Student: The target is a bacterial DUF6434 domain-containing protein, or possibly one domain of it: MAGRITPMSMVMTMADKRDWHSDPITSDTLIDGGYKTTQNVRRFFKAQIGDHFKFDRAFMAWMKSRQGATMGDAVREWCAREAGK

The starting binder is an antibody Fv, numbered sequentially along each chain: VH: EVQLVQSGAEVKKPGASVKVSCKASGYDIKYVSLHWVRQAPGQGLEWIGGIQGANGKTVYRRKFQGRVTMTADTSTSTVYMELSSLRSEDTAVYYCARETFIHILDVWGQGTLVTVSS VL: DVQVTQSPSSLSASVGDRVTITCRSSQSVPVYNGRTYLSWYLHKPGKAPQLLIYEASNLASGVPDRFSGSGSGTDFTLTISSLQPEDFATYYCMQIQGTTYTFGQGTKVEIK

This is the structural model for those sequences.
């Protein structure tokens, strides 16, 4: 059965508190209960999407409600929202 | 605007090593993974391995384990692949490629021909 | 390691023909969070590979809709509904299991 692990990160770092200001973020990073919208997070999105990326209130709320999703899932969600505008 | 530019062609003798560079522009490699894929003459594409830009963590295909080293320099937006103990069958075009958030290789470098001959 | 075999290894077809290429994996391609990481690439001599299909069936941006992908488990197909002169190339499937990326051996499509 396929797990929740994505390619390139099959061994997930578990149980350690993530520092959203400084810890590395990849598309496989899980959104956890301590998630904060930081400059590191903004840089991640700009690297995946481009410099036109910006947070809005709805997307910030979505991020806070999606513990257990990956940061790649968040990029997909943002792109879907932009396409619907 | 997003590009991967590789170092130039190399000619090497058996037993030597080669180090190929791949410079990214238009994005910060700290937040992505990069992969190396080669194609020998008359052969298909062969995945060699990948590196996470954020932390330098690597995964190599088993057949290259022990002969390949990948590194990333985020300050110059450059990744490197070094292949040692070269053999004639290592003659190939070597590509770097960016992995996207959907786990595909969307941006490819122009390729680097490595020729191994006696 | 996982073996990925494409069929046929080569073919010749006329402009307008329907072309079907298969990709078979020796192990079932896992479904990660509802996603099957099987992709299709087009490769022409002297050019970098180009993505056509991702997640088995999704058409990549800018790719003509005559290209389509389907399949699950071990068997996947790429279909070109009406072959065009620019479609002569070698086609590769690529699949991901664990941390390992594996390309099929390729299918060369020649236009008559």
């Amino acid at each position: 059965m396929a797990g929740r692990i994505t390619p390139m990160s099959m061994v997930m770092t578990m149980a350690d508190k993530r520092d959203w200001h400084s810890d590395p973020i990849t598309s496989d990073t899980l959104i956890d209960g301590g998630y904060k919208t930081t400059q590191n997070v903004r840089r991640f999105f700009k690297a995946q999407i481009g410099d036109h990326f910006k947070f809005d209130r709805a997307f910030m709320a979505w991020m806070k409600s999606r513990q257990g999703a990956t940061m790649g899932d968040a990029v997909r969600e943002w792109c879907a929202r932009e396409a619907g505008k | 605007e997003v590009q991967l530019v590789q170092s130039g062609a190399e000619v090497k003798k058996p037993g030597a090593s080669v180090k190929v560079s791949c410079k990214a522009s238009g994005y910060d490699i700290k937040y992505v993974s990069l992969h190396w894929v080669r194609q020998a003459p008359g052969q298909g594409l062969e995945w060699i391995g990948g590196i996470q830009g954020a932390n330098g963590k690597t995964v190599y295909r088993r057949k290259f384990q022990g002969r390949v080293t990948m590194t990333a320099d985020t300050s110059t937006s450059t990744v490197y692949m070094e292949l040692s103990s070269l053999r004639s069958e290592d003659t190939a075009v070597y590509y770097c490629a960016r992995e996207t958030f959907i786990h595909i290789l969307d941006v490819w470098g122009q390729g680097t021909l490595v020729t191994v001959s006696s | 390691d996982v073996q990925v075999t494409q069929s046929p290894s080569s073919l010749s077809a006329s402009v307008g023909d329907r072309v079907t290429i298969t990709c078979r994996s020796s192990q079932s391609v896992p479904v990660y969070n509802g996603r099957t990481y099987l992709s299709w690439y087009l490769h022409k001599p002297g050019k970098a590979p180009q993505l056509l299909i991702y997640e088995a069936s999704n058409l990549a941006s800018g790719v003509p809709d005559r290209f389509s992908g389907s399949g699950s488990g071990t068997d996947f197909t790429l279909t070109i509904s009406s072959l065009q002169p620019e479609d002569f190339a070698t086609y590769y499937c690529m699949q991901i299991q664990g941390t390992t990326y594996t390309f099929g051996q390729g299918t060369k499509v020649e236009i008559k």

Where do they meet?

Tutor: Heavy-chain Y31 lies against the target's helical residues N40, R43, F44, A47 and Q48. Heavy-chain F101 and I102 and light-chain R35 and E55 surround target R76, while other contacts reach target I5, P7, M8 and P24. All structures and binding effects here are computed, not measured.

Student: What does light-chain Y37→R do in CDR-L1?

Tutor: This design is expected to be a much stronger binder and becomes the parent sequence. The tyrosine only grazes target P7 and R76, and the arginine has no stable partner. The pose shifts, and heavy-chain Q52, I102 and H103 lose their packing against target M8, R76 and P7, respectively. The gain may come from that repositioning, but the contacts do not explain it.

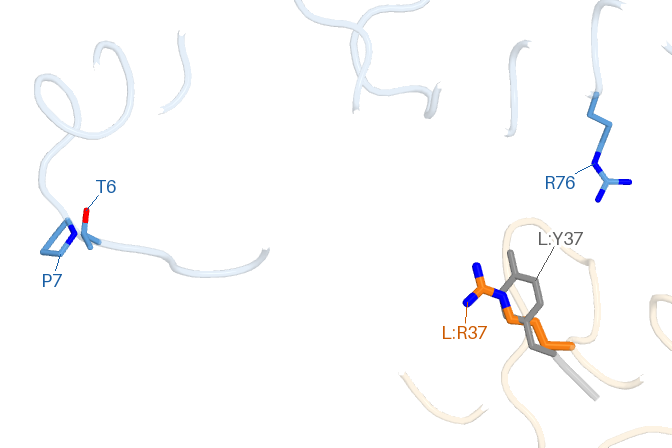
Light-chain Y37→R, with the old side chain gray, the new one orange, and target T6, P7 and R76 blue. The close-ups each come from a single predicted structure, whose polar contacts are dashed; the text goes by what most predictions agree on, which may be fewer bonds.

Student: And heavy-chain D28→G, in CDR-H1?

Tutor: A much weaker binder is expected, so the parent sequence stays. The aspartate hardly reaches target A47, yet with glycine no reliable binding pose emerges. Glycine's flexibility might unsettle the loop carrying heavy-chain Y31.

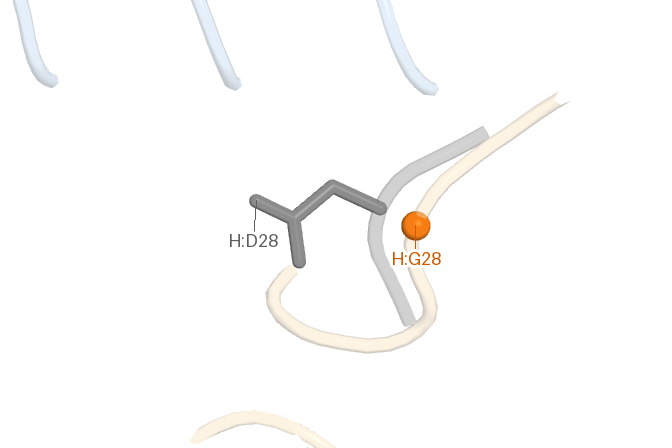
Heavy-chain D28→G, overlaid on the parent's pose, with no target residue close enough to draw.

Student: How does heavy-chain H103→I fare in CDR-H3?

Tutor: It is expected to be a far weaker binder and is dropped. In the parent, the histidine hydrogen-bonds to target D28. Isoleucine's side chain cannot do that, which may be why the antibody's placement becomes uncertain.

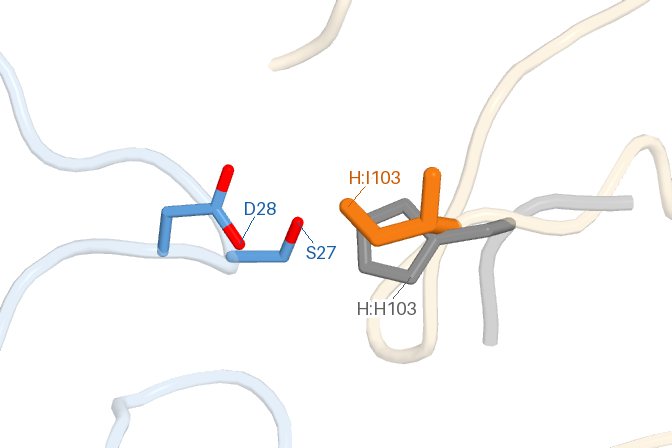
Heavy-chain H103→I with target S27 and D28.

Student: What about heavy-chain Y31→I, in CDR-H1?

Tutor: Expect a much weaker binder; tyrosine stays. It hydrogen-bonds to target N40, rests against R43, F44 and A47, and has a backbone hydrogen bond with Q48. Isoleucine gives no dependable pose, plausibly because it lacks both the broad ring and the hydroxyl.

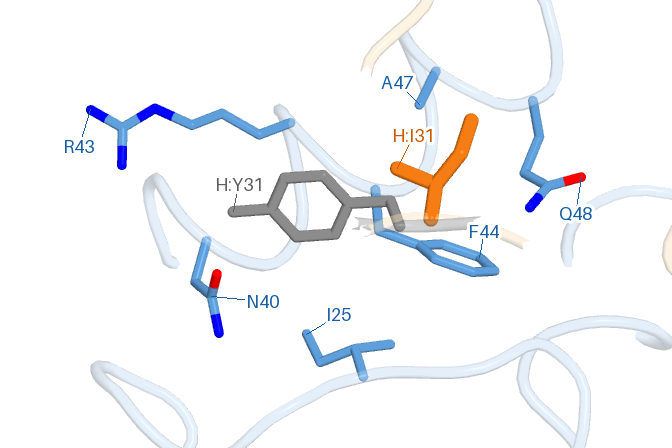
Heavy-chain Y31→I on the parent's pose, with target N40, R43, F44, A47 and Q48.

Student: What happens with light-chain R35→I, in CDR-L1?

Tutor: It is expected to be a stronger binder, and the mutation joins the parent sequence. The arginine presses against target R76, bringing two positive charges together. Isoleucine keeps the packing without the charge, probably relieving repulsion.

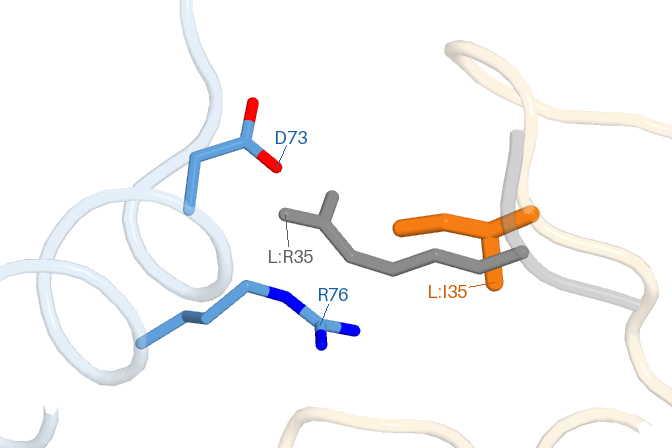
Light-chain R35→I with target D73 and R76.

Student: And heavy-chain N55→R, in CDR-H2?

Tutor: That design is expected to be a much weaker binder and is set aside. Asparagine sits against target P24, whereas arginine only brushes it, and heavy-chain A54 loses its packing there too. A long, charged side chain seems to fit poorly beside this target loop.

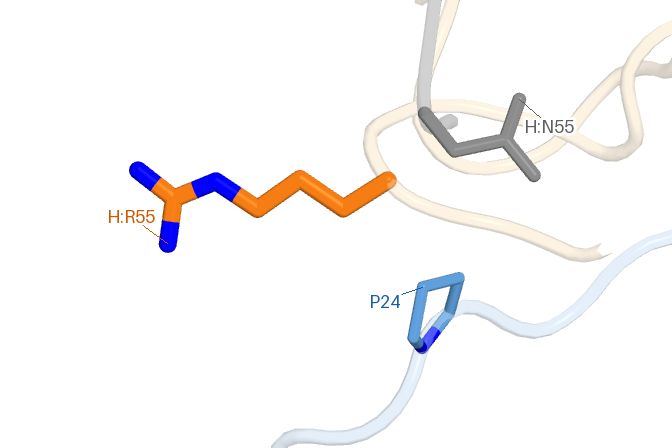
Heavy-chain N55→R with target P24.

Student: What does heavy-chain Y31→R give?

Tutor: The expectation is a far weaker binder, so it is not kept. The tyrosine's contacts along the target helix give way to an uncertain pose. Arginine is long and can donate hydrogen bonds, but it probably replaces an aromatic ring poorly and may repel target R43.

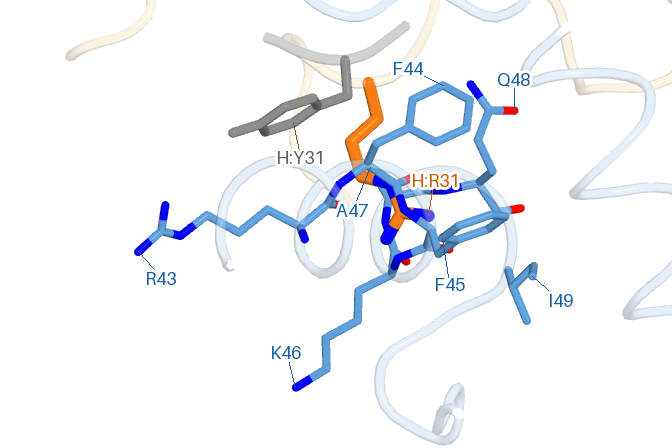
Heavy-chain Y31→R on the parent's pose, with target R43 through I49.

Student: How about light-chain N33→G, in CDR-L1?

Tutor: This is expected to be a much weaker binder, leaving the parent sequence unchanged. The asparagine makes only marginal contact with target D73, too little to explain why the glycine design lacks a convincing pose. A looser loop is one possibility.

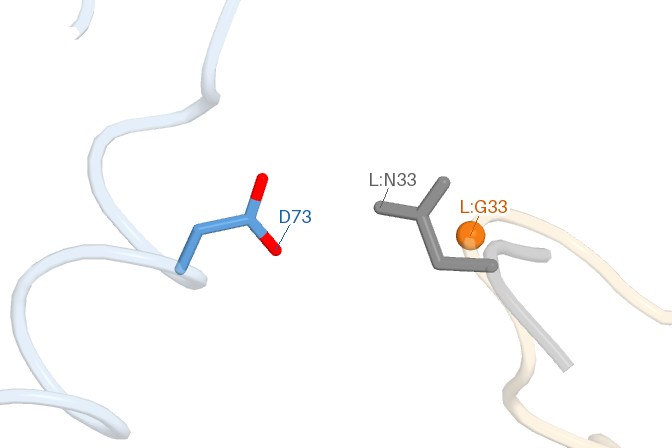
Light-chain N33→G on the parent's pose, with target D73.

Student: And heavy-chain A54→L, in CDR-H2?

Tutor: A far weaker binder is expected, and alanine remains. Its methyl group fits against target P24, while the leucine design cannot be placed reliably. Both are hydrophobic, so the likely problem is lack of room.

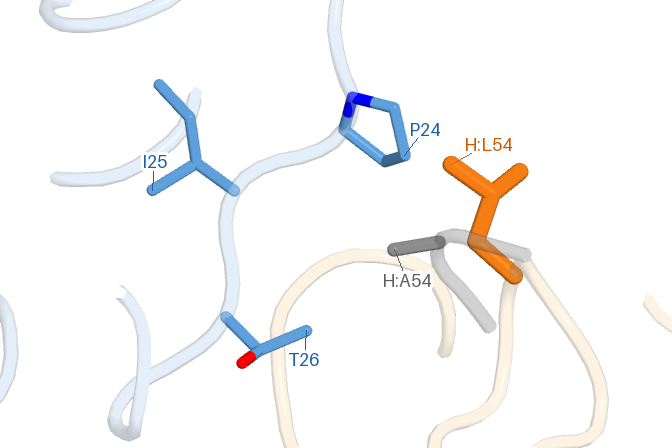
Heavy-chain A54→L with target P24, I25 and T26.

Student: What comes of heavy-chain Y31→T?

Tutor: It is expected to be a much weaker binder and is discarded. No trustworthy pose emerges. Threonine has a hydroxyl, but presumably holds it too near the backbone to reach target N40, and it has no ring to cover R43, F44 and A47.

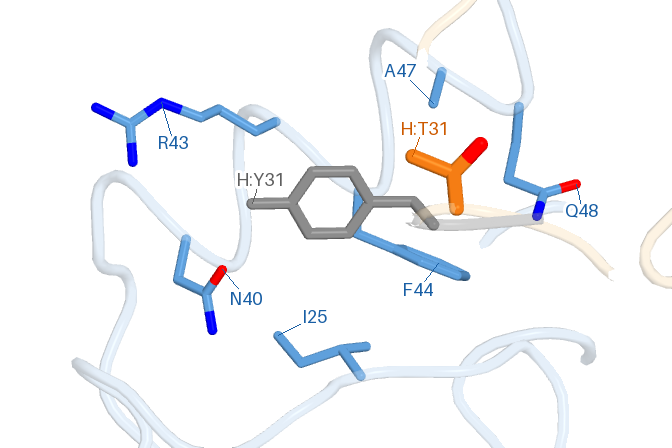
Heavy-chain Y31→T on the parent's pose, with target N40, R43, F44, A47 and Q48.

Student: What about light-chain I35→Y?

Tutor: This design is expected to be a stronger binder and takes over as the parent sequence. Both side chains lie against target R76, so the partner is the same. An aromatic face can interact favorably with arginine's flat, positive guanidinium group, which could explain the gain.

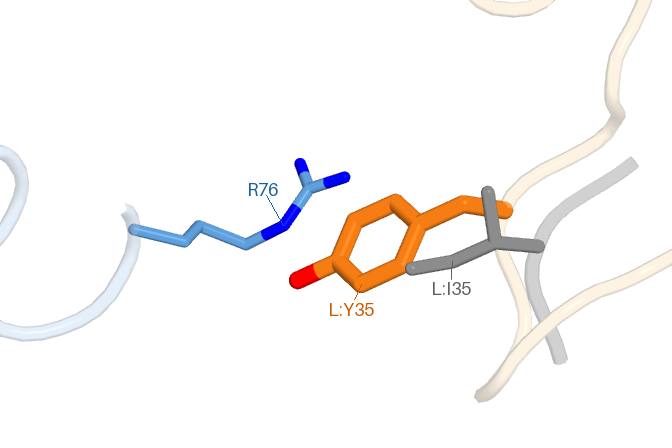
Light-chain I35→Y with target R76.

Student: How does heavy-chain T100→L do in CDR-H3?

Tutor: Expect a much weaker binder, so threonine is retained. Leucine packs against target Q48, which threonine only skims, and light-chain N33 gains a hydrogen bond to target D73. However, heavy-chain H103 loses its hydrogen bond to target D28, and that may outweigh both additions.

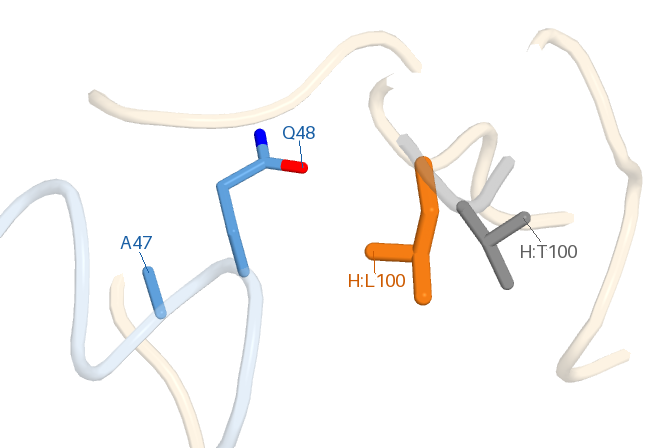
Heavy-chain T100→L with target A47 and Q48.

Student: And heavy-chain Y31→Q?

Tutor: It is expected to be a far weaker binder and is not carried forward. In this parent, tyrosine both packs against and hydrogen-bonds to target N40, alongside its other helix contacts. Glutamine leaves the pose unresolved, suggesting that hydrogen-bonding ability without the ring is insufficient.

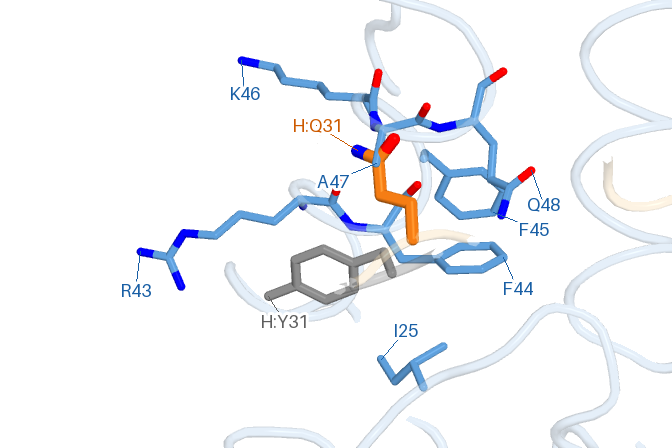
Heavy-chain Y31→Q on the parent's pose, with target I25 and R43 through Q48.

Student: What does light-chain Y35→D do?

Tutor: A much weaker binder is expected, and the parent sequence stands. Aspartate trades packing against target R76 for a salt bridge, while light-chain Y32 loses its hydrogen bond and packing with target D73. Charge pairing apparently cannot repay those losses, and the aspartate might also repel D73.

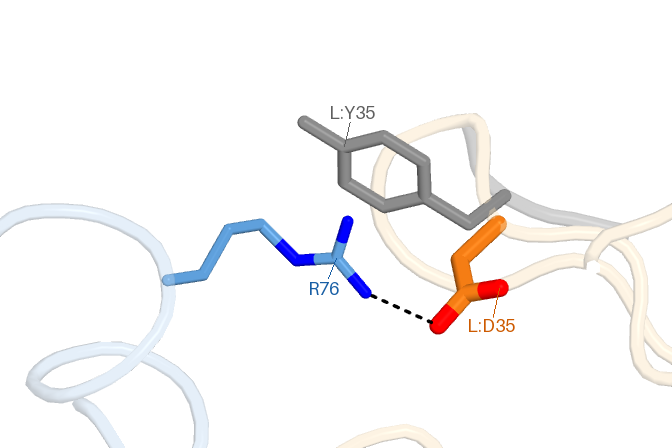
Light-chain Y35→D with target R76.

Student: And light-chain N33→Y?

Tutor: That is expected to be a much weaker binder, so asparagine stays. Where asparagine grazes target D73, tyrosine packs against both T70 and D73, and the pose shifts. Heavy-chain V32 and T100 gain packing with target Q48, as does heavy-chain F101 with target S27. But heavy-chain A54 and F101 lose their packing with target P24 and V75, respectively, and heavy-chain H103 loses its hydrogen bond to target D28. The new contacts seem worth less than those they displace.

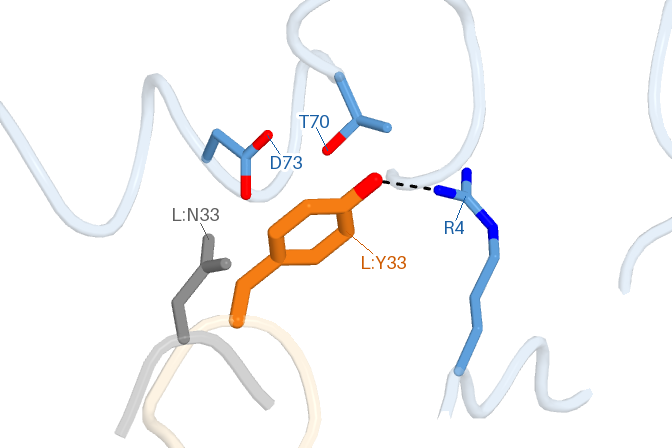
Light-chain N33→Y, with the parent overlaid on the new pose, beside target R4, T70 and D73.

Student: Which design comes out best overall?

Tutor: The one carrying light-chain R35→Y/Y37→R relative to the start. It is expected to be a much stronger binder than the starting antibody, and its interface is predicted with confidence: VH: EVQLVQSGAEVKKPGASVKVSCKASGYDIKYVSLHWVRQAPGQGLEWIGGIQGANGKTVYRRKFQGRVTMTADTSTSTVYMELSSLRSEDTAVYYCARETFIHILDVWGQGTLVTVSS VL: DVQVTQSPSSLSASVGDRVTITCRSSQSVPVYNGYTRLSWYLHKPGKAPQLLIYEASNLASGVPDRFSGSGSGTDFTLTISSLQPEDFATYYCMQIQGTTYTFGQGTKVEIK

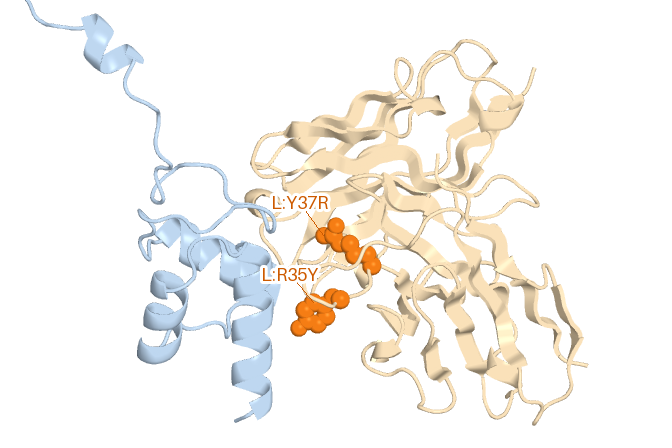
The final complex, with the target pale blue, the binder pale orange and light-chain R35→Y/Y37→R as orange spheres.

Student: So what does this target want from a binder?

Tutor: The predictions favor tyrosine at heavy-chain 31, with its ring and hydroxyl against the target's N40–Q48 stretch, and a hydrogen-bonding histidine at heavy-chain 103 for target D28. Beside target P24, they favor compact residues such as heavy-chain A54 and N55.

Around target R76, they favor aromatic packing from heavy-chain F101 and light-chain Y35, with light-chain E55 supplying the salt bridge and light-chain Y32 engaging target D73. Arginine is preferred to tyrosine at light-chain 37, perhaps indirectly.

They disfavor either charge at light-chain 35, glycine at heavy-chain 28 or light-chain 33, and extra bulk at heavy-chain 54, 55 and 100 or light-chain 33, even where that bulk adds contacts.